# Nanobody substitutions against a Pseudoalteromonas GGDEF domain-containing protein

The target is a GGDEF domain-containing protein from Pseudoalteromonas.

Target sequence: MLIIDIDHFKSINDEFGHDVGDIILKLLANKYNDIFVDNAQFARLGGEEFGGYLPTSKMLQVSDFCQHLIDLAHSINVKNVRHLTVSIGVAKQTPNEPLDKVMKRAEQALYVAKQTGRDRFEIAPN

Starting nanobody, numbered sequentially rather than by an antibody scheme: QVQLQESGGGLVQPGGSLRLSCSASGSIANFILLGWYRQALGKQRELVANISRKGRIDYIDSVKGRFTISRDNAKNMVYLQMNSLKPEDTAVYFCNALASRSGEDGGYEVYWGQGTQVTVSS

Backbone model:
Amino acid sequence: MLIIDIDHFKSINDEFGHDVGDIILKLLANKYNDIFVDNAQFARLGGEEFGGYLPTSKMLQVSDFCQHLIDLAHSINVKNVRHLTVSIGVAKQTPNEPLDKVMKRAEQALYVAKQTGRDRFEIAPN
Amino acid sequence: QVQLQESGGGLVQPGGSLRLSCSASGSIANFILLGWYRQALGKQRELVANISRKGRIDYIDSVKGRFTISRDNAKNMVYLQMNSLKPEDTAVYFCNALASRSGEDGGYEVYWGQGTQVTVSS
Repeated sequence: MLIIDIDHFKSINDEFGHDVGDIILKLLANKYNDIFVDNAQFARLGGEEFGGYLPTSKMLQVSDFCQHLIDLAHSINVKNVRHLTVSIGVAKQTPNEPLDKVMKRAEQALYVAKQTGRDRFEIAPN
Repeated sequence: QVQLQESGGGLVQPGGSLRLSCSASGSIANFILLGWYRQALGKQRELVANISRKGRIDYIDSVKGRFTISRDNAKNMVYLQMNSLKPEDTAVYFCNALASRSGEDGGYEVYWGQGTQVTVSS
């Protein structure tokens, strides 16, 4: 389970207007929709947050995947908005773990990613 | 399992061109994302270009207009045409793939090549 949050999105809206913010959300969602395919799931959770679910069994693959999501955000270039970044929280669902608990752990990992510099991912401990 | 092998690196003068090739040991037609990364000495590996299964192409700003990524699904090849090369393009270039593994475990897998050196120097 991944939660993806655009860094400093309020500042982008305040400086460049909500029209630019909406364009960024659409561009980022389009890039991520090309990645979350087949058995993976992707949705906007609200505001500047997106959720993703990967059917993967290896944490190393998740780390490389998360870095790829970060790199895709860097490729967005809209007018005067430069170097768009995201922070990502990740939690691996354990057997029989309810989705709301996995999501909570991913949210706490996202908080750590933001507190430790943004523009990075954090994987929740089991 | 898919193996990726890069070729086409070398030494060129500034303003020169190189074409990198990446050979896959299996079909790339259904790969989610294919791309090129680079790592300069003392720096972290960075994205250069990628192409998605649906044909979406992304470039970093520093190479846009100079580099072109392409794929040949029939030959299981990915290419990076590098034109107007600059000294700051000097790096080891890596081929990368994101694939969906079939079966009950249905997970994503990431594959890396071993890299090819590109050196842009007078």

Every structure and every effect on binding described here is a computed prediction, not a measurement.

1. The substitution p.Gly107Leu, in CDR3, is expected to hurt binding badly. The glycine only brushes target Pro55, whereas the leucine rests against target Leu60, and binder Leu98 picks up a contact with target Ile35. Extra hydrophobic contact does not explain such a loss. Possibly the loop needs the small size or backbone freedom of glycine, so the starting design is kept.

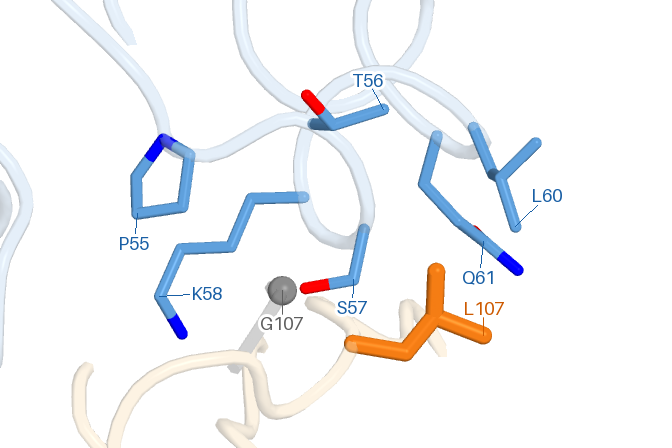
The p.Gly107Leu site, with the old residue in gray, the new one in orange and target residues, including Pro55 and Leu60, in blue. Dashes in these pictures mark polar contacts in a single prediction; the text counts only contacts that most of the models share.

2. Two positions along, p.Glu109Tyr is expected to help. The glutamate lies against target Gln61, while the tyrosine only grazes Gln61 and Lys58. Its neighbor, binder Tyr108, trades contacts with target Ile35 and Ala40 for a contact with Pro55 and a hydrogen bond from its own backbone to Gln61. The benefit may therefore come from how the loop settles more than from the new ring itself. Tyr109 is carried forward.

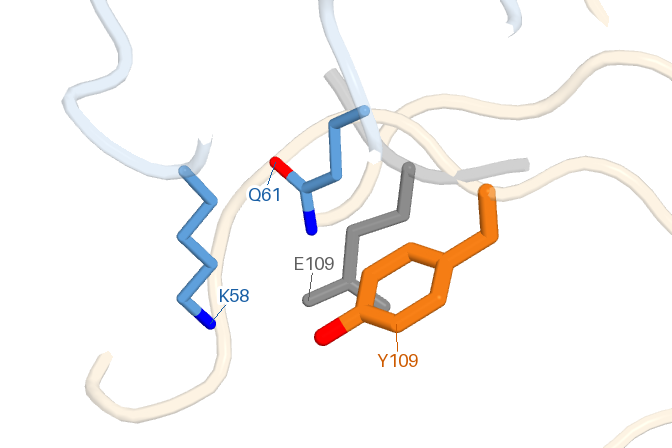
The p.Glu109Tyr substitution beside target Lys58 and Gln61.

3. With p.Ser102Arg, also in CDR3, predicted binding stays about level with the best design so far. The serine has no lasting contact with the target, and the arginine just reaches target Asp38. The charges are complementary, but no salt bridge forms, and Ser102 stays.

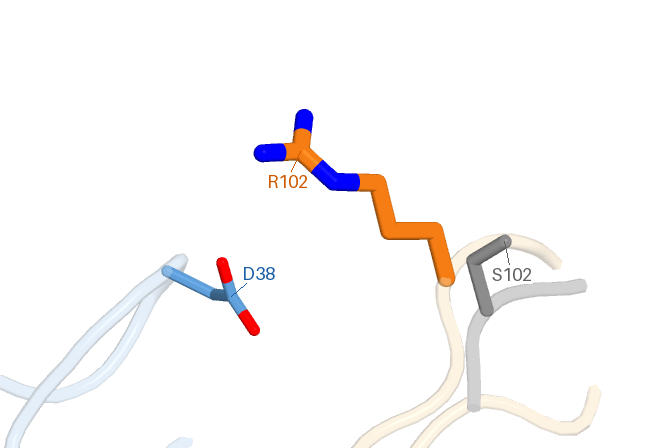
The p.Ser102Arg substitution with target Asp38.

4. In CDR2, p.Arg53Ile is expected to hurt a great deal. The arginine forms a salt bridge with target Asp38, and the shorter, uncharged isoleucine finds no steady partner. Binder Ser100 also stops resting against Asp38, and Tyr108 shifts from target Pro55 and Gln61 toward Ile35. The likely reading is that this acidic target loop is poorly served by a hydrophobic residue here, and that the disturbance spreads into CDR3. Arg53 is retained.

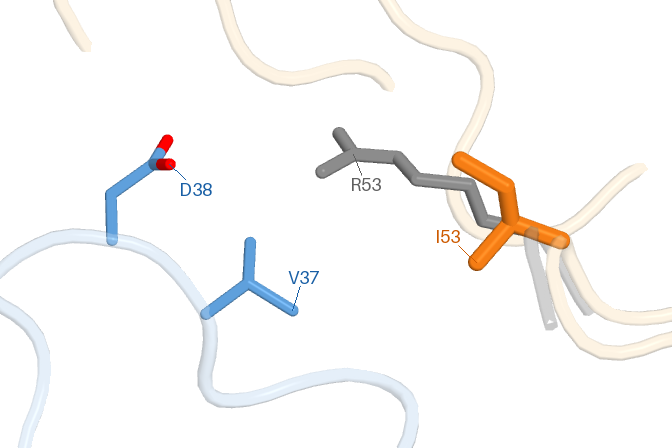
The p.Arg53Ile substitution next to target Val37 and Asp38.

5. Together, p.Ile32His in CDR1 and p.Leu98Lys in CDR3 are expected to hurt severely. In the best design so far, Ile32 sits against target Ile35 and Val37, and Leu98 against target Phe65 and His68. The variant cannot be placed on the target with confidence, so there are no new contacts to read. Both substitutions bring polar groups to a largely nonpolar surface, where shedding water would be costly. Either could be responsible, and neither is kept.

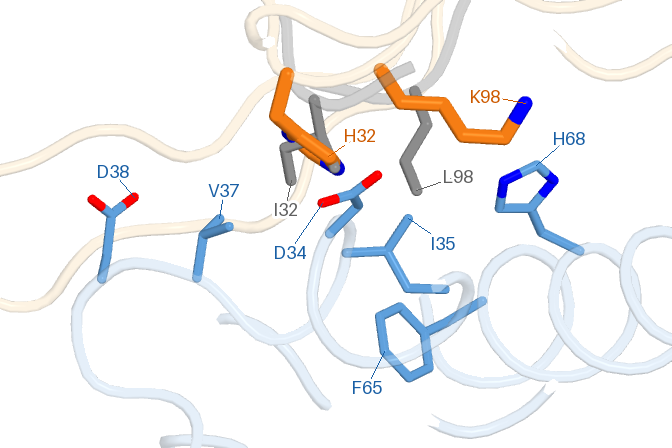
The p.Ile32His and p.Leu98Lys substitutions, with target residues including Ile35, Val37, Phe65 and His68.

6. Combining p.Arg56Lys in CDR2 with p.Gly107Lys in CDR3 is expected to hurt heavily. Arg56 forms a salt bridge with target Asp34 and lies along target Lys31, hydrogen bonding to its backbone despite their like charges. Gly107 skims target Thr56 and Gln61. No reliable binding mode emerges for the variant. Lysine keeps the charge of arginine but lacks its broad hydrogen-bonding group, though losing the glycine could be enough by itself, given round 1. Both are dropped.

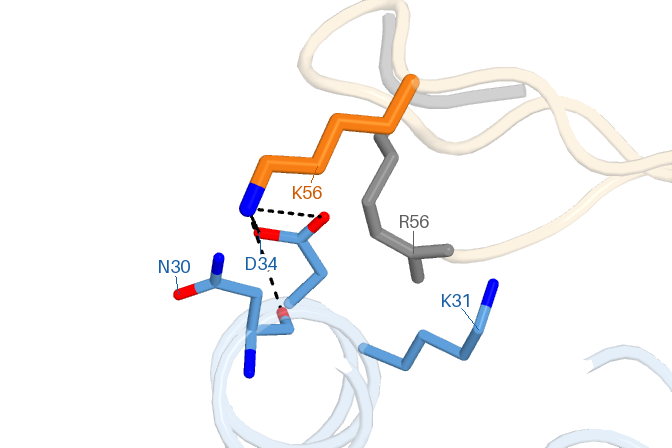
The p.Arg56Lys substitution with target Asn30, Lys31 and Asp34.

7. The pair p.Ile32Val in CDR1 and p.Ser100Tyr in CDR3 is expected to make little difference. Valine keeps the isoleucine's contacts with target Ile35 and Val37, as suits a similar branched hydrophobe. Tyrosine preserves the serine's hydrogen bond to target Asp38 and adds contact with Val37, while binder Leu98 and Tyr108 both engage target Ile35. Against that, binder Arg53 loses its salt bridge and Arg56 its hydrogen bond to the target backbone. Gains and losses may cancel, which would mean the Arg53 bridge can be compensated. The best design so far is unchanged.

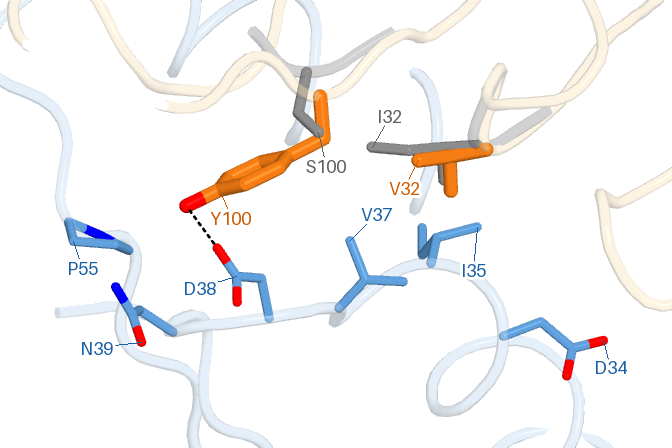
The p.Ile32Val and p.Ser100Tyr substitutions, with target residues including Ile35, Val37 and Asp38.

8. Making p.Gly107Tyr and p.Tyr108Lys together in CDR3 is expected to hurt. The new Tyr107 spreads over target Thr56, Ser57 and Lys58. Lys108 hydrogen bonds to the backbone of target Val37 and Asp38 and still meets Phe65, but it lacks the original tyrosine's contacts with Leu54, Pro55, Thr56 and Gln61. Binder Leu33 also lets go of target Ile35. A slim lysine probably covers this surface less well than a ring, although the loss of glycine again confounds the comparison. The pair is discarded.

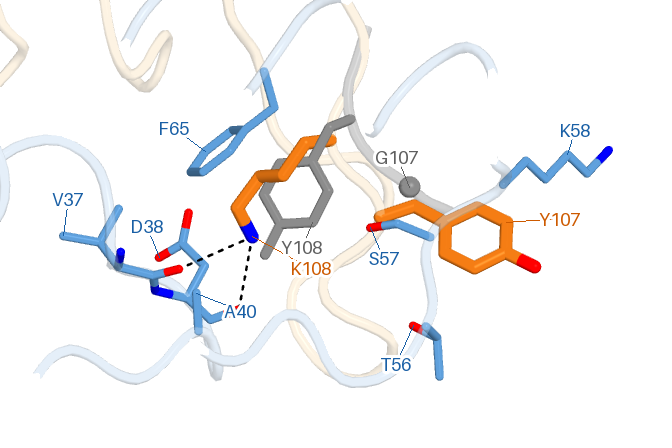
The p.Gly107Tyr and p.Tyr108Lys substitutions, with target residues including Val37, Asp38, Thr56, Lys58 and Phe65.

9. A large drop in binding is expected from p.Ser52Asp in CDR2 with p.Tyr108Arg in CDR3. Ser52 hydrogen bonds to target Asp34, and Tyr108 lies against target Leu54, Pro55, Thr56 and Phe65. The modelled complex is too uncertain to say what replaces these contacts. An aspartate at 52 would plausibly repel Asp34, and an arginine at 108 would bring charge into mostly nonpolar surroundings. Their effects cannot be separated, and neither goes forward.

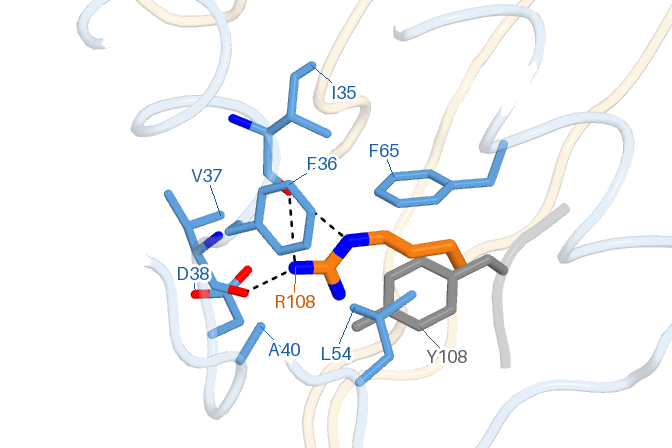
The p.Tyr108Arg substitution amid target residues including Val37, Ala40, Leu54 and Phe65.

10. The CDR2 substitution p.Tyr59Phe is expected to be neutral. Either ring makes only glancing contact with target Ser75, so the hydroxyl appears to contribute little at this edge of the interface. Tyr59 remains.

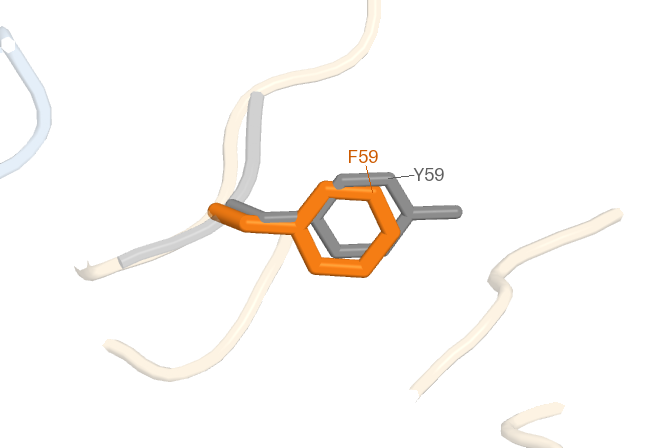
The p.Tyr59Phe substitution, with no target residue near enough to be drawn.

11. Pairing p.Phe31Met in CDR1 with p.Val110Thr in CDR3 is expected to help. Neither residue at binder position 31 makes steady contact with the target. Val110 rests against target Asp64 and His68, and threonine keeps the Asp64 contact while hydrogen bonding to His68, as binder Asn96 loses its own bond to that histidine. Threonine has nearly the shape of valine, with a hydroxyl that suits these polar neighbors. That is the more visible explanation, but an indirect effect of the methionine cannot be excluded. Both join Tyr109 in the best design so far.

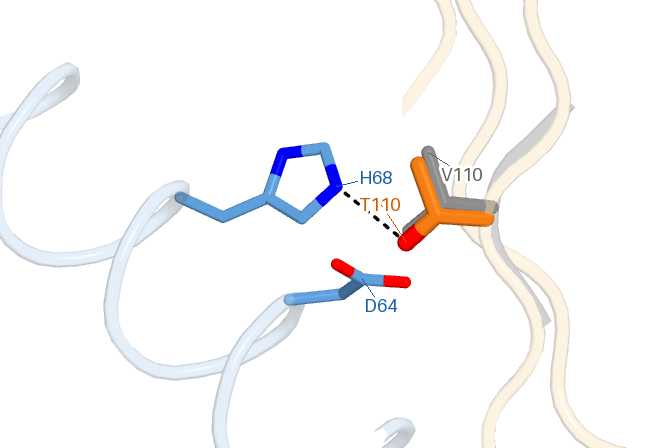
The p.Val110Thr substitution with target Asp64 and His68.

12. On this updated background, p.Ser102Arg is expected to leave binding much as it is. The serine still has no steady partner, and the arginine now brushes target Asn39 instead of Asp38. It seems too peripheral to form a lasting interaction and is not adopted.

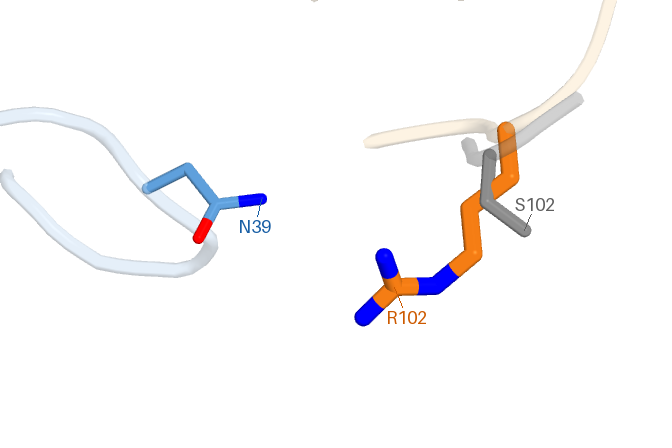
The p.Ser102Arg substitution with target Asn39.

13. By itself, p.Ser100Tyr is expected neither to help nor to hurt appreciably. Both side chains lie against target Asp38, but the hydrogen bond moves from Asp38 with serine to target Asn39 with tyrosine. This looks like an even exchange at a site with room for either hydroxyl-bearing residue. Ser100 is kept.

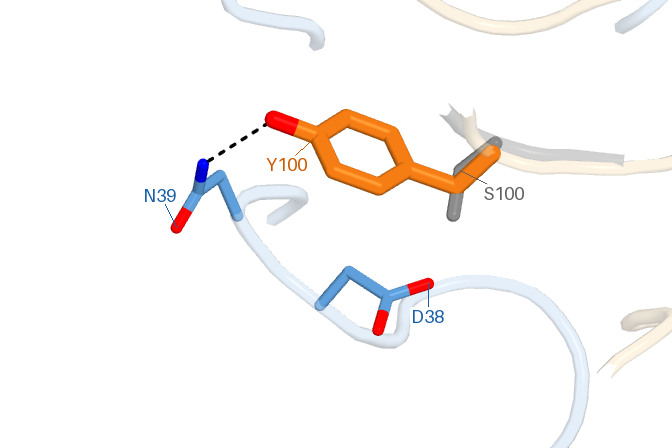
The p.Ser100Tyr substitution beside target Asp38 and Asn39.

14. Introducing p.Asp58His in CDR2 and p.Tyr108Glu in CDR3 is expected to hurt sharply. Asp58 forms a salt bridge with target Lys31. Tyr108, in the best design so far, hydrogen bonds to the target backbone at Val37, Asp38 and Ala40, and fits against Leu54, Pro55 and Phe65. The variant has no trustworthy modelled position on the target. Histidine would give up the charge pairing, while glutamate would lose the ring and could not donate hydrogen bonds to backbone carbonyls. Either might account for the result, and both are set aside.

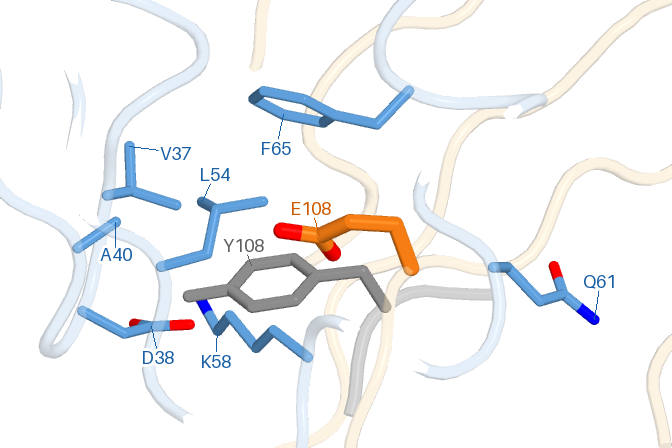
The p.Tyr108Glu substitution, with target residues including Val37, Asp38, Ala40, Leu54 and Phe65.

15. Little change is expected from p.Ser102Arg combined with p.Glu104Pro. Neither CDR3 position holds a contact with the target before or after, although binder Tyr109 gains a hydrogen bond to target Lys58. This stretch probably faces solvent, which would explain its tolerance of both altered charge and a rigid proline. The best design so far stands.

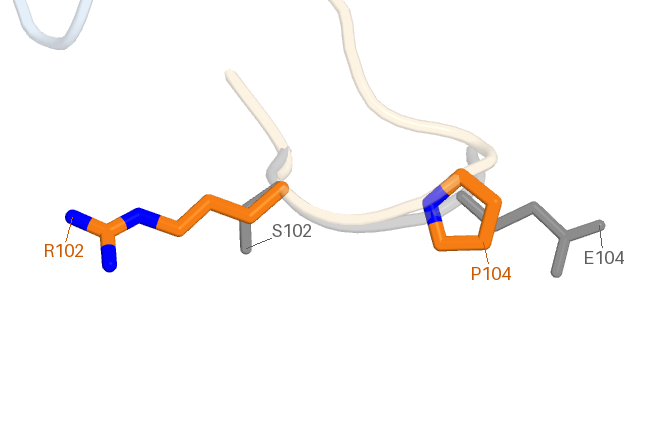
The p.Ser102Arg and p.Glu104Pro substitutions, with no target residue close enough to appear.

16. The combination of p.Tyr59His in CDR2 and p.Thr110Arg in CDR3 is expected to hurt greatly. His59 only grazes target Ser75 and Asn77. Arg110 keeps the threonine's contact with target Asp64 and its hydrogen bond to His68, then reaches on to Gln67 and a salt bridge with Asp71. However, binder Leu47 loses contact with target Asp71, Leu98 with Phe65, and Ser100 no longer rests against Asp38. The long arginine may win its contacts by displacing others, though the histidine cannot be cleared of a role. Neither is kept.

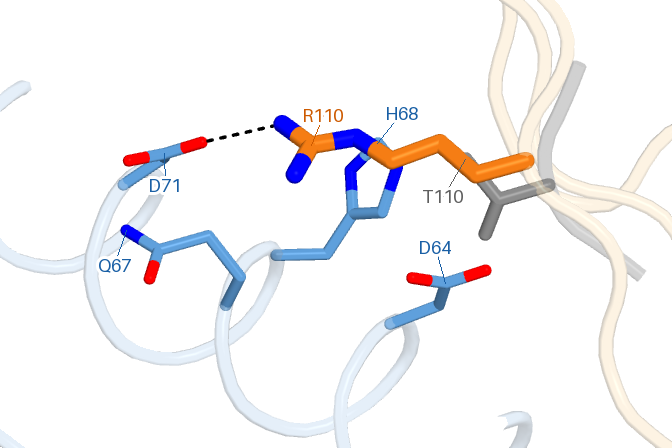
The p.Thr110Arg substitution with target Asp64, Gln67, His68 and Asp71.

The best design overall is the one from round 11, carrying p.Phe31Met, p.Glu109Tyr and p.Val110Thr. It is predicted to bind far better than the starting nanobody, and its interface is modelled with confidence.

Final sequence: QVQLQESGGGLVQPGGSLRLSCSASGSIANMILLGWYRQALGKQRELVANISRKGRIDYIDSVKGRFTISRDNAKNMVYLQMNSLKPEDTAVYFCNALASRSGEDGGYYTYWGQGTQVTVSS

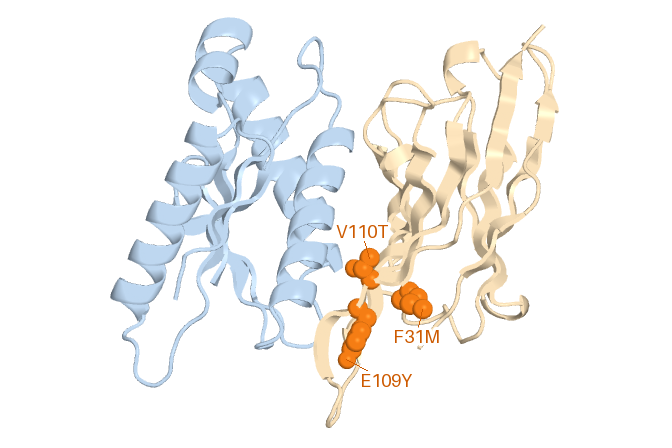
The whole final complex, with the target in pale blue, the binder in pale orange and the side chains that differ from the start as orange spheres.

For this target, the predictions favor a hydrophobic center with well-matched polar residues around it. Binder Ile32 and Leu33 cover the target's Ile35 and Val37 patch, with valine apparently acceptable at 32, and Leu98 meets target Phe65 and His68. Tyr108 offers a ring to target Leu54, Pro55 and Phe65 and a hydroxyl to the nearby target backbone. Every variant with a charge at 108 fares worse, though each also carries another substitution.

Around that center, the favored pairings are binder Arg53 and Ser100 with target Asp38, binder Ser52 and Arg56 with target Asp34, and binder Asp58 with target Lys31. Framework residues Tyr37 and Leu47 meet target Asp71. In CDR3, the models prefer glycine at 107, tyrosine over glutamate at 109 and, less certainly, a compact threonine at 110 facing target His68. Phenylalanine at 59, tyrosine at 100, arginine at 102 and proline at 104 appear tolerated but offer no predicted gain.

The predictions argue against bulk at 107 and a hydrophobe in place of Arg53. From paired substitutions, they also caution against polar or charged residues in the hydrophobic center, an acid facing target Asp34 and a long side chain at 110, even one that adds a salt bridge.